A tryptophan sits in the helical part of the site we are looking at, offering a broad aromatic face to whatever lies against it. It belongs to our target, a bacterial DUF4327 domain-containing protein, and our binder is an 82-residue minibinder. Every structure and outcome here is computed, and none comes from an experiment.

Here is the target: MSVNTVPPIRYSLDVIQDEARQLVQKGLVSRQQPIYTLCQYIPAREWVCIECELEQCDFLLRDRIGDLIGREQWDND

And here is the starting binder: SDEEKARDALEFIRAAKEIVRRYYRELKREGSLSKRDLERLEDLRELVRLIYEKYLPIVNSEEYEEIYKEIVELVEKILKEN

A model of the two together, with the target as the first chain:
Amino acid sequence: MSVNTVPPIRYSLDVIQDEARQLVQKGLVSRQQPIYTLCQYIPAREWVCIECELEQCDFLLRDRIGDLIGREQWDND
Amino acid sequence: SDEEKARDALEFIRAAKEIVRRYYRELKREGSLSKRDLERLEDLRELVRLIYEKYLPIVNSEEYEEIYKEIVELVEKILKEN
Repeated sequence: MSVNTVPPIRYSLDVIQDEARQLVQKGLVSRQQPIYTLCQYIPAREWVCIECELEQCDFLLRDRIGDLIGREQWDND
Repeated sequence: SDEEKARDALEFIRAAKEIVRRYYRELKREGSLSKRDLERLEDLRELVRLIYEKYLPIVNSEEYEEIYKEIVELVEKILKEN
């Protein structure tokens, strides 16, 4: 019996948003592009989990990256 | 490596096929898909196309092309029957 398959929470919405923000800051994608364009930079293996998490958070892959990451984010401090 | 990327792309497309098959089973069970599910299906088709085309040059597997064709055909079937 396999005991090594506890899925991590690496692809919570927060992680997805942080990666998208970094790609926007680098100028590799823009806030006006659809979320699915992130597949140019995020490895294919991650996309089943990313799609699942986005669905749970009621995002469509066609939504704009700006909608995913929001306007200026308030820090928790 | 190209070998790791090719394996990842093949694994993704296999998983995507199963997702589309679940949409088809839901269509047959319920008689229709919700507007939201149709939008998710259409967006999945676009994501699959982008990933398929990106990794096609390095995936050395007839299964990859076969699965992609099956996904496209099944999505079109779902859209027509809904």

That tryptophan is Trp47, and with Tyr36 and Cys39 it forms a largely nonpolar patch. Nearby, a target loop runs from Asp58 to Arg62, presenting charges, leucines and backbone groups. The binder's second helix lies across both regions, while its first helix reaches Ala44, Arg45, Trp47 and Val48. Each variant is made from the best design so far, the incumbent, and compared with it.

We begin in the second helix. Introduced into the binder, glutamate 46 to arginine gives a predicted affinity that is about conserved. Both side chains lie against the target's Tyr36, and the binder's Lys54 adds a hydrogen bond to the backbone of target Cys39. Reversing the charge matters little, which suggests that the contact uses the side chain's carbon stem. The starting design remains the incumbent.

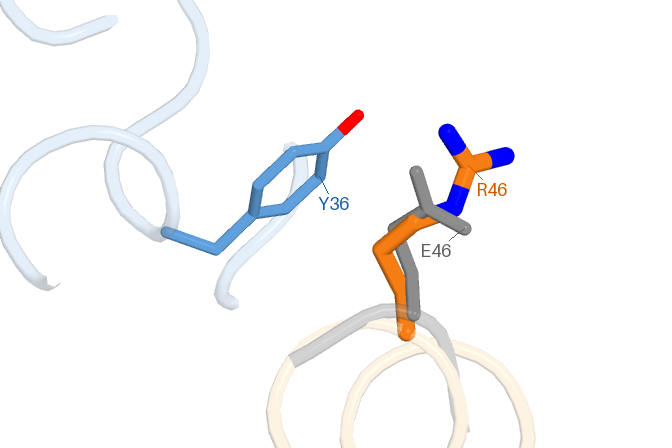
Glutamate 46 to arginine beside Tyr36, with the old side chain in gray, the new one in orange and target residues in blue. Each close-up shows one of several predicted models, with close polar atoms joined by dashes; a bond that most other predictions lack is treated as absent in the text.

One turn along, leucine 50 to phenylalanine makes predicted binding much weaker. The ring touches the target's Tyr36 and Cys39, just as leucine does, and binder Asp43 even gains a hydrogen bond to the backbone of target Leu61. The contacts don't explain the loss, though a rigid ring may sit awkwardly here. We keep leucine.

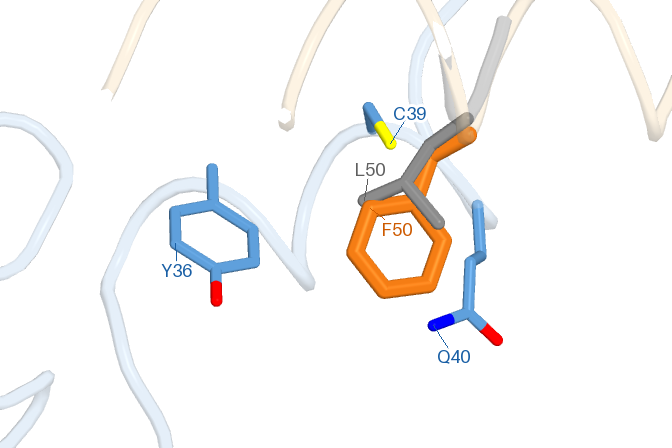
Leucine 50 to phenylalanine, with the target's Tyr36, Cys39 and Gln40.

At the same position, leucine 50 to arginine improves predicted binding. The target partners are still Tyr36 and Cys39. Binder Lys54 again bonds to the Cys39 backbone, but that brought no benefit earlier. Perhaps arginine's flexible stem fits the surface while its charged tip stays in water. This variant becomes the incumbent.

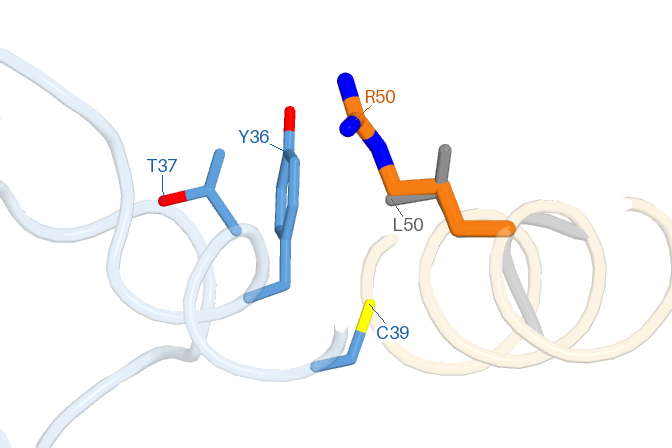
Leucine 50 to arginine, with the target's Tyr36, Thr37 and Cys39.

The way I see it, combining glutamate 39 to arginine, glutamate 42 to glutamine and isoleucine 51 to methionine is a large loss for predicted binding. In the incumbent, both glutamates meet the target's Arg62, Glu42 through a salt bridge, and Ile51 rests on target Cys39, Ala44 and Trp47. The variant has no reliable bound structure. Removing negative charge and adding positive charge near Arg62 could be responsible, but we cannot separate the swaps, and none is kept.

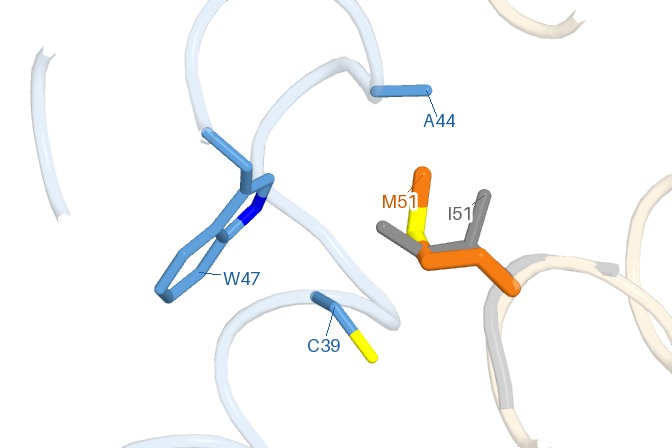
Isoleucine 51 to methionine, laid onto the earlier design's pose, with the target's Cys39, Ala44 and Trp47.

Together, glutamate 39 to leucine, lysine 54 to leucine and glutamate 66 to arginine are a gain for predicted binding. Leu39 keeps glutamate's contacts with the target's Leu60 and Arg62, including a hydrogen bond from its own backbone to Arg62, and a nonpolar side chain plausibly suits Leu60. Leu54 gives up lysine's hydrogen bonds to the backbone of target Cys39 and Gln40, and only grazes them. Position 66, in the third helix, has no lasting target contact either way. The credit belongs to the set, and all three join Arg50 in the new incumbent.

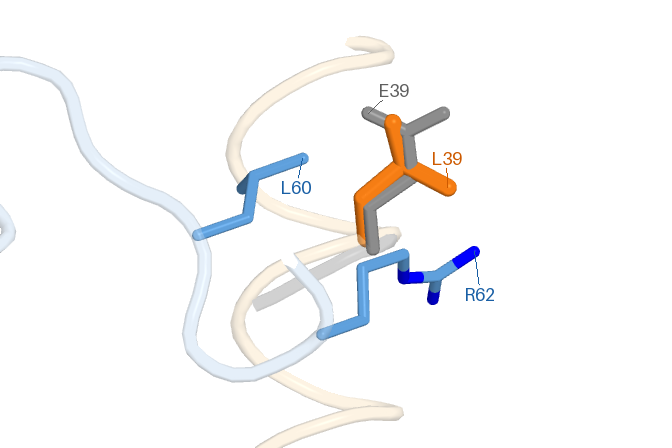
Glutamate 39 to leucine, with the target's Leu60 and Arg62.

What arginine 36 to valine, leucine 39 to methionine and leucine 44 to isoleucine do, basically, is leave predicted binding about as it was. Valine loses arginine's salt bridge and hydrogen bond to the target's Asp58 and hardly reaches Leu60. Methionine keeps leucine's contacts, and position 44 moves from brushing target Leu61 to resting on Glu51. Binder Arg40 also loses its bridge to Asp58, and Asp43 its bond to the Leu61 backbone. So the Asp58 bridges look dispensable, unless the new packing compensates. The incumbent stays.

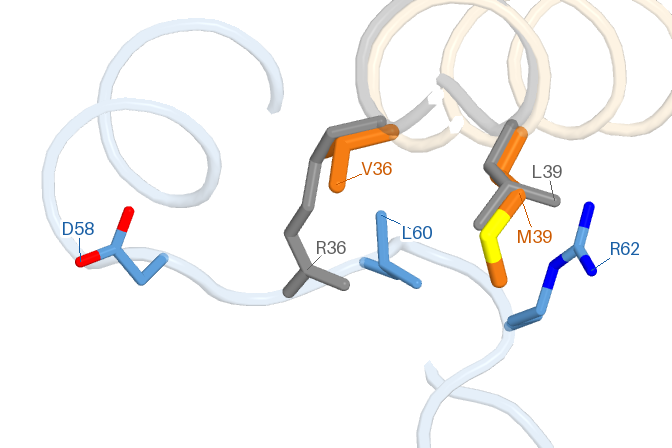
Leucine 39 to methionine and arginine 36 to valine, with the target's Asp58, Leu60 and Arg62.

Introduced on its own, aspartate 43 to phenylalanine gives a predicted affinity that is severely compromised. In the incumbent, Asp43 nestles against the target loop, hydrogen bonding to the backbone of Leu61 and Arg62 and forming a salt bridge with Arg62. A phenyl ring can supply neither kind of bond, which probably explains why no convincing complex emerges. Aspartate stays.

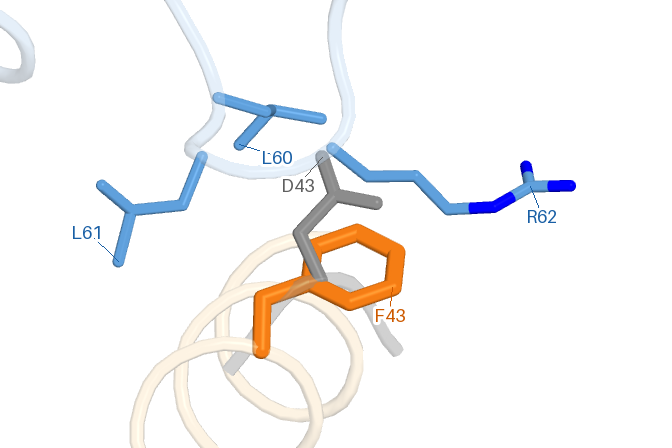
Aspartate 43 to phenylalanine, with the target's Leu60, Leu61 and Arg62.

Swapping aspartate 8 to isoleucine, glutamate 46 to glutamine and arginine 50 to lysine makes predicted binding far weaker. In the first helix, Ile8 touches the target's Ala44 and Arg45 but forfeits aspartate's salt bridge to Arg45. Gln46 still lies on target Tyr36, and so does Lys50, which loses arginine's contact with Cys39. Either lost interaction could matter, and the whole set is dropped.

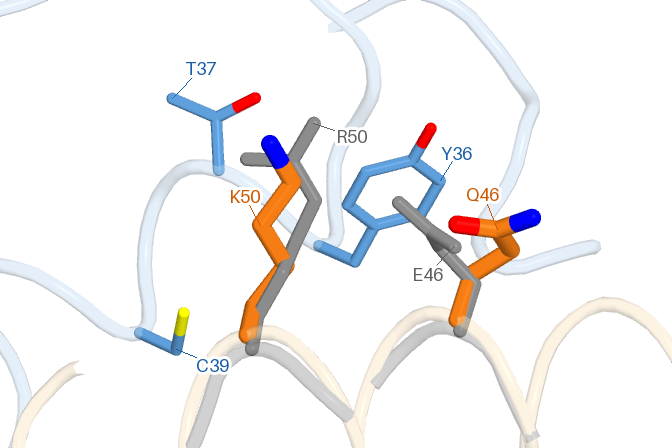
Arginine 50 to lysine and glutamate 46 to glutamine, with the target's Tyr36, Thr37 and Cys39.

Aspartate 43 to glutamate sharply weakens predicted binding. The charge is the same and the side chain is just one methylene longer, yet the binder can no longer be placed with confidence. My inference is that bonding to the target's Arg62 and the loop backbone requires a carboxylate at aspartate's particular reach. The incumbent is unchanged.

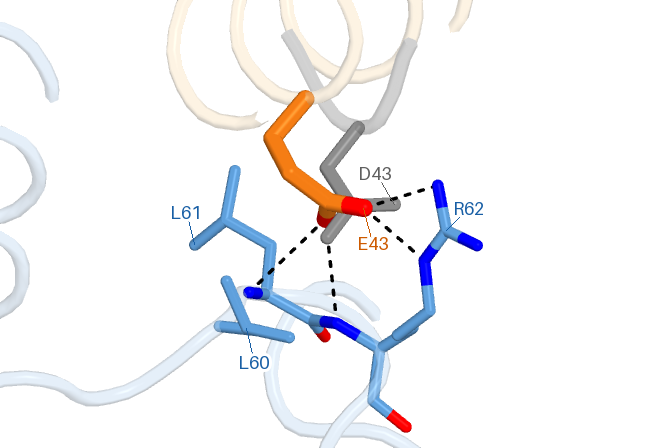
Aspartate 43 to glutamate, with the target's Leu60, Leu61 and Arg62.

As I read it, leucine 39 to aspartate with aspartate 43 to lysine and leucine 47 to methionine is a heavy loss for predicted binding. There is no trustworthy structure to inspect. Lysine would bring positive charge toward the target's Arg62, and Asp39 would put a charge beside Leu60. Methionine replaces a leucine that spans target Tyr36, Cys39, Trp47 and Leu61. Losing Asp43 could be enough, given the single swaps there, so we learn little about the other two. None carries forward.

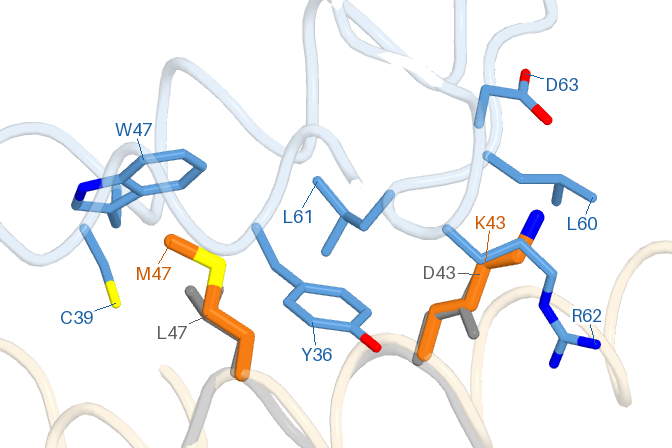
Leucine 47 to methionine and aspartate 43 to lysine, laid onto the earlier design's pose, with target residues including Tyr36, Trp47, Leu61 and Arg62.

The combination of arginine 40 to methionine, leucine 47 to glutamine and arginine 50 to lysine is a major loss for predicted binding. Its placement is uncertain, so we reason from the incumbent, where Arg40 lies on the target's Glu55 and pairs with Asp58. Methionine removes that charge, glutamine brings a polar amide to the nonpolar patch, and lysine shortens the side chain over target Tyr36 and Cys39. Any of these may contribute, and we keep none.

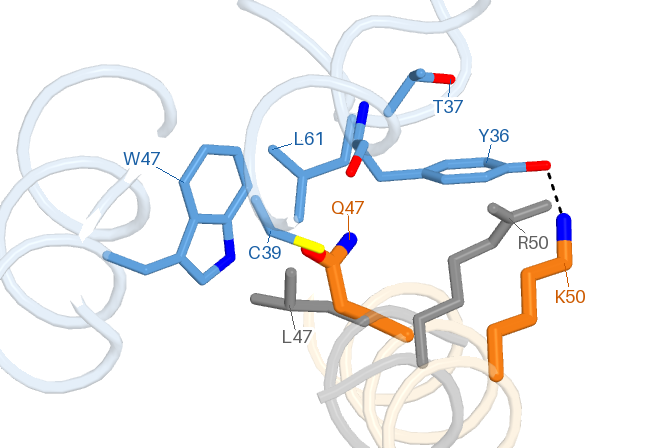
Leucine 47 to glutamine and arginine 50 to lysine, with the target's Tyr36, Thr37, Cys39, Trp47 and Leu61.

What leucine 47 to alanine does is greatly reduce predicted binding. Alanine still touches the target's Trp47 but loses Tyr36, Cys39 and Leu61, and binder Asp43 loses its hydrogen bond to the Leu61 backbone. Leucine seems to fill the space between the target's helical patch and its loop, which a methyl group cannot do. Leucine stays.

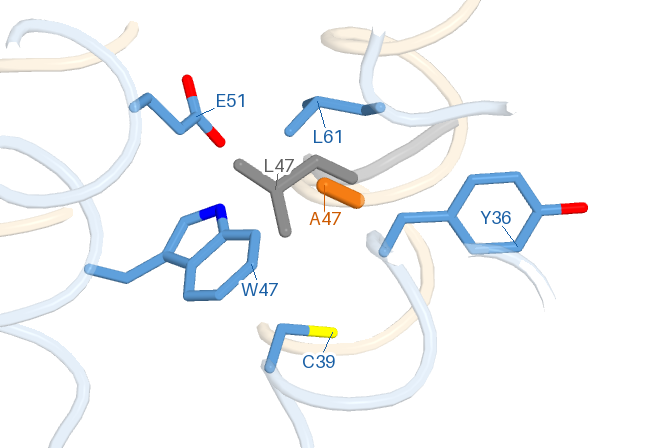
Leucine 47 to alanine, with the target's Tyr36, Cys39, Trp47, Glu51 and Leu61.

Introduced together, tyrosine 23 to lysine, arginine 40 to phenylalanine and arginine 50 to histidine give a predicted affinity that is badly compromised. Tyr23, in the first helix, only skims the target's Glu51 to begin with. The other swaps put rings in place of flexible arginines, one by target Glu55 and Asp58, the other by Tyr36 and Cys39. Those rings may fit poorly, but without a dependable structure or separate swaps we can't assign blame. The incumbent holds.

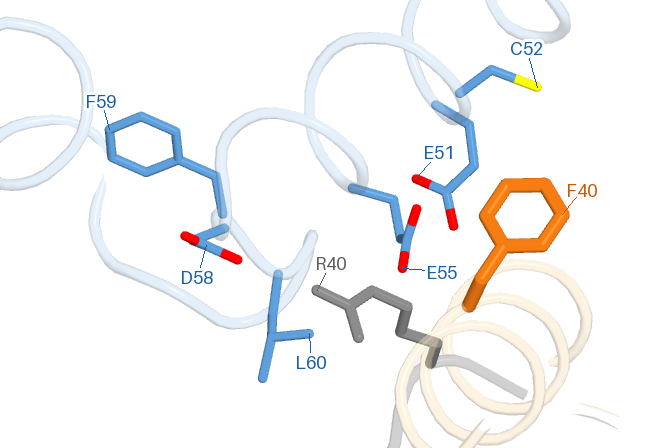
Arginine 40 to phenylalanine, with target residues including Glu55, Asp58, Phe59 and Leu60.

Leucine 47 to tyrosine makes predicted binding much weaker. No well-defined complex results. The space leucine occupies among the target's Tyr36, Cys39, Trp47 and Leu61 may be too tight for a ring and its hydroxyl. Taken with alanine, this suggests that the side chain needs a closely matched size. We keep leucine.

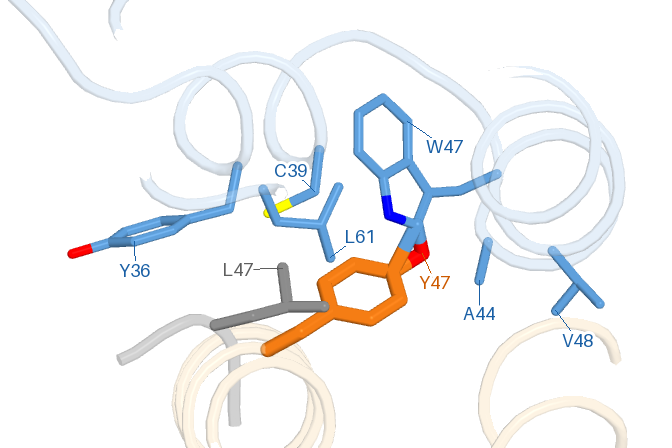
Leucine 47 to tyrosine, with target residues including Tyr36, Cys39, Trp47 and Leu61.

Changing arginine 36 to tyrosine, aspartate 43 to tryptophan and arginine 50 to phenylalanine greatly weakens predicted binding. The binder has no credible placement. These swaps remove side chains that pair with the target's Asp58 and Arg62, and return a ring to the position over Tyr36. Phenylalanine alone was costly at both 43 and 50, so I suspect those positions, though this variant cannot distinguish them. It is set aside.

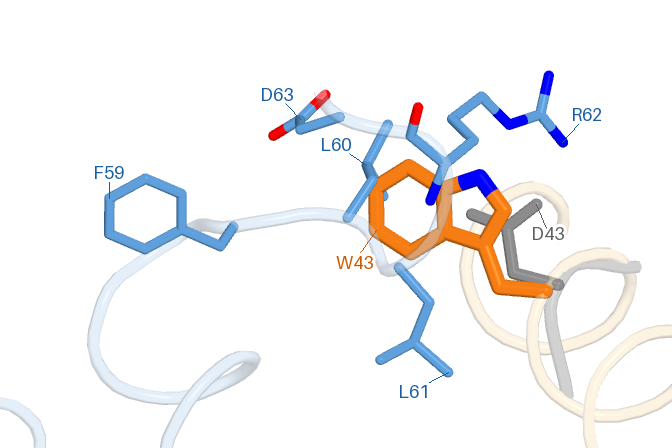
Aspartate 43 to tryptophan, laid onto the earlier design's pose, with the target loop from Phe59 to Asp63.

To my mind, alanine 9 to tyrosine is a loss for predicted binding. Like alanine, this first-helix tyrosine makes only glancing contact with the target's Ala44. Elsewhere, binder Ile51 gains packing against Ala44, Tyr55 hydrogen bonds to its backbone, and Leu54 settles on target Cys39, while Arg50 loses Cys39. The added bulk may shift the helices, but the contacts give no clear cause. Alanine stays.

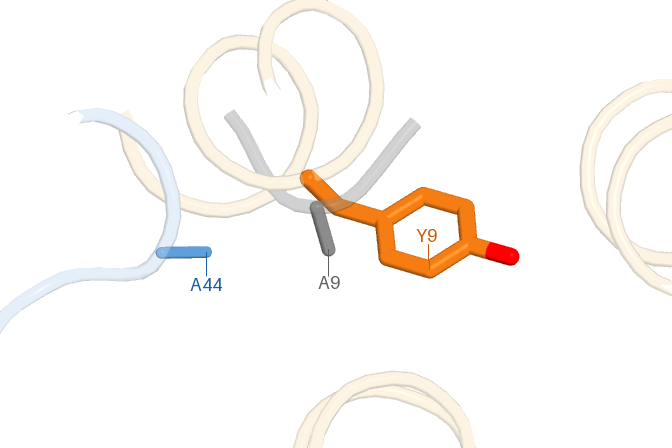
Alanine 9 to tyrosine, with the target's Ala44.

The best design overall therefore carries leucine 50 to arginine, glutamate 39 to leucine, lysine 54 to leucine and glutamate 66 to arginine. It is predicted to bind far better than the start, with a confidently modelled interface.

Here is its sequence: SDEEKARDALEFIRAAKEIVRRYYRELKREGSLSKRDLLRLEDLRELVRRIYELYLPIVNSEEYERIYKEIVELVEKILKEN

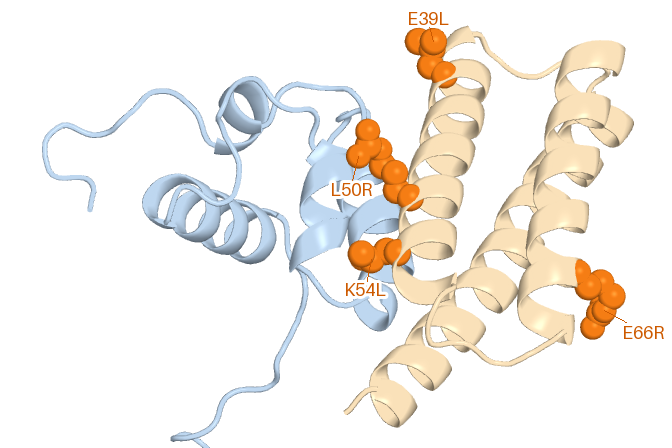
The whole final complex, with the target in pale blue, the binder in pale orange and side chains that differ from the start as orange spheres.

So what does this target want? The predictions favor a helix anchored by aspartate at binder position 43, meeting the target's Arg62 and loop backbone, and by leucine at 47, fitted among target Tyr36, Cys39, Trp47 and Leu61. At binder position 50 they favor arginine over leucine, and leucine over phenylalanine. Leucine at 39, beside target Leu60, belongs to a favored combination, while position 46 accepts either glutamate or arginine.

The modelled interface also uses binder Phe12 and Ile51 against the target's Trp47, and Asp8 and Glu42 against its Arg45 and Arg62, though no single swap tests them. The binder's arginine bridges to Asp58 appear more negotiable. Above all, the predictions argue against lengthening Asp43 or removing its charge, against shrinking Leu47, and against aromatic bulk at binder positions 9, 43, 47 and 50.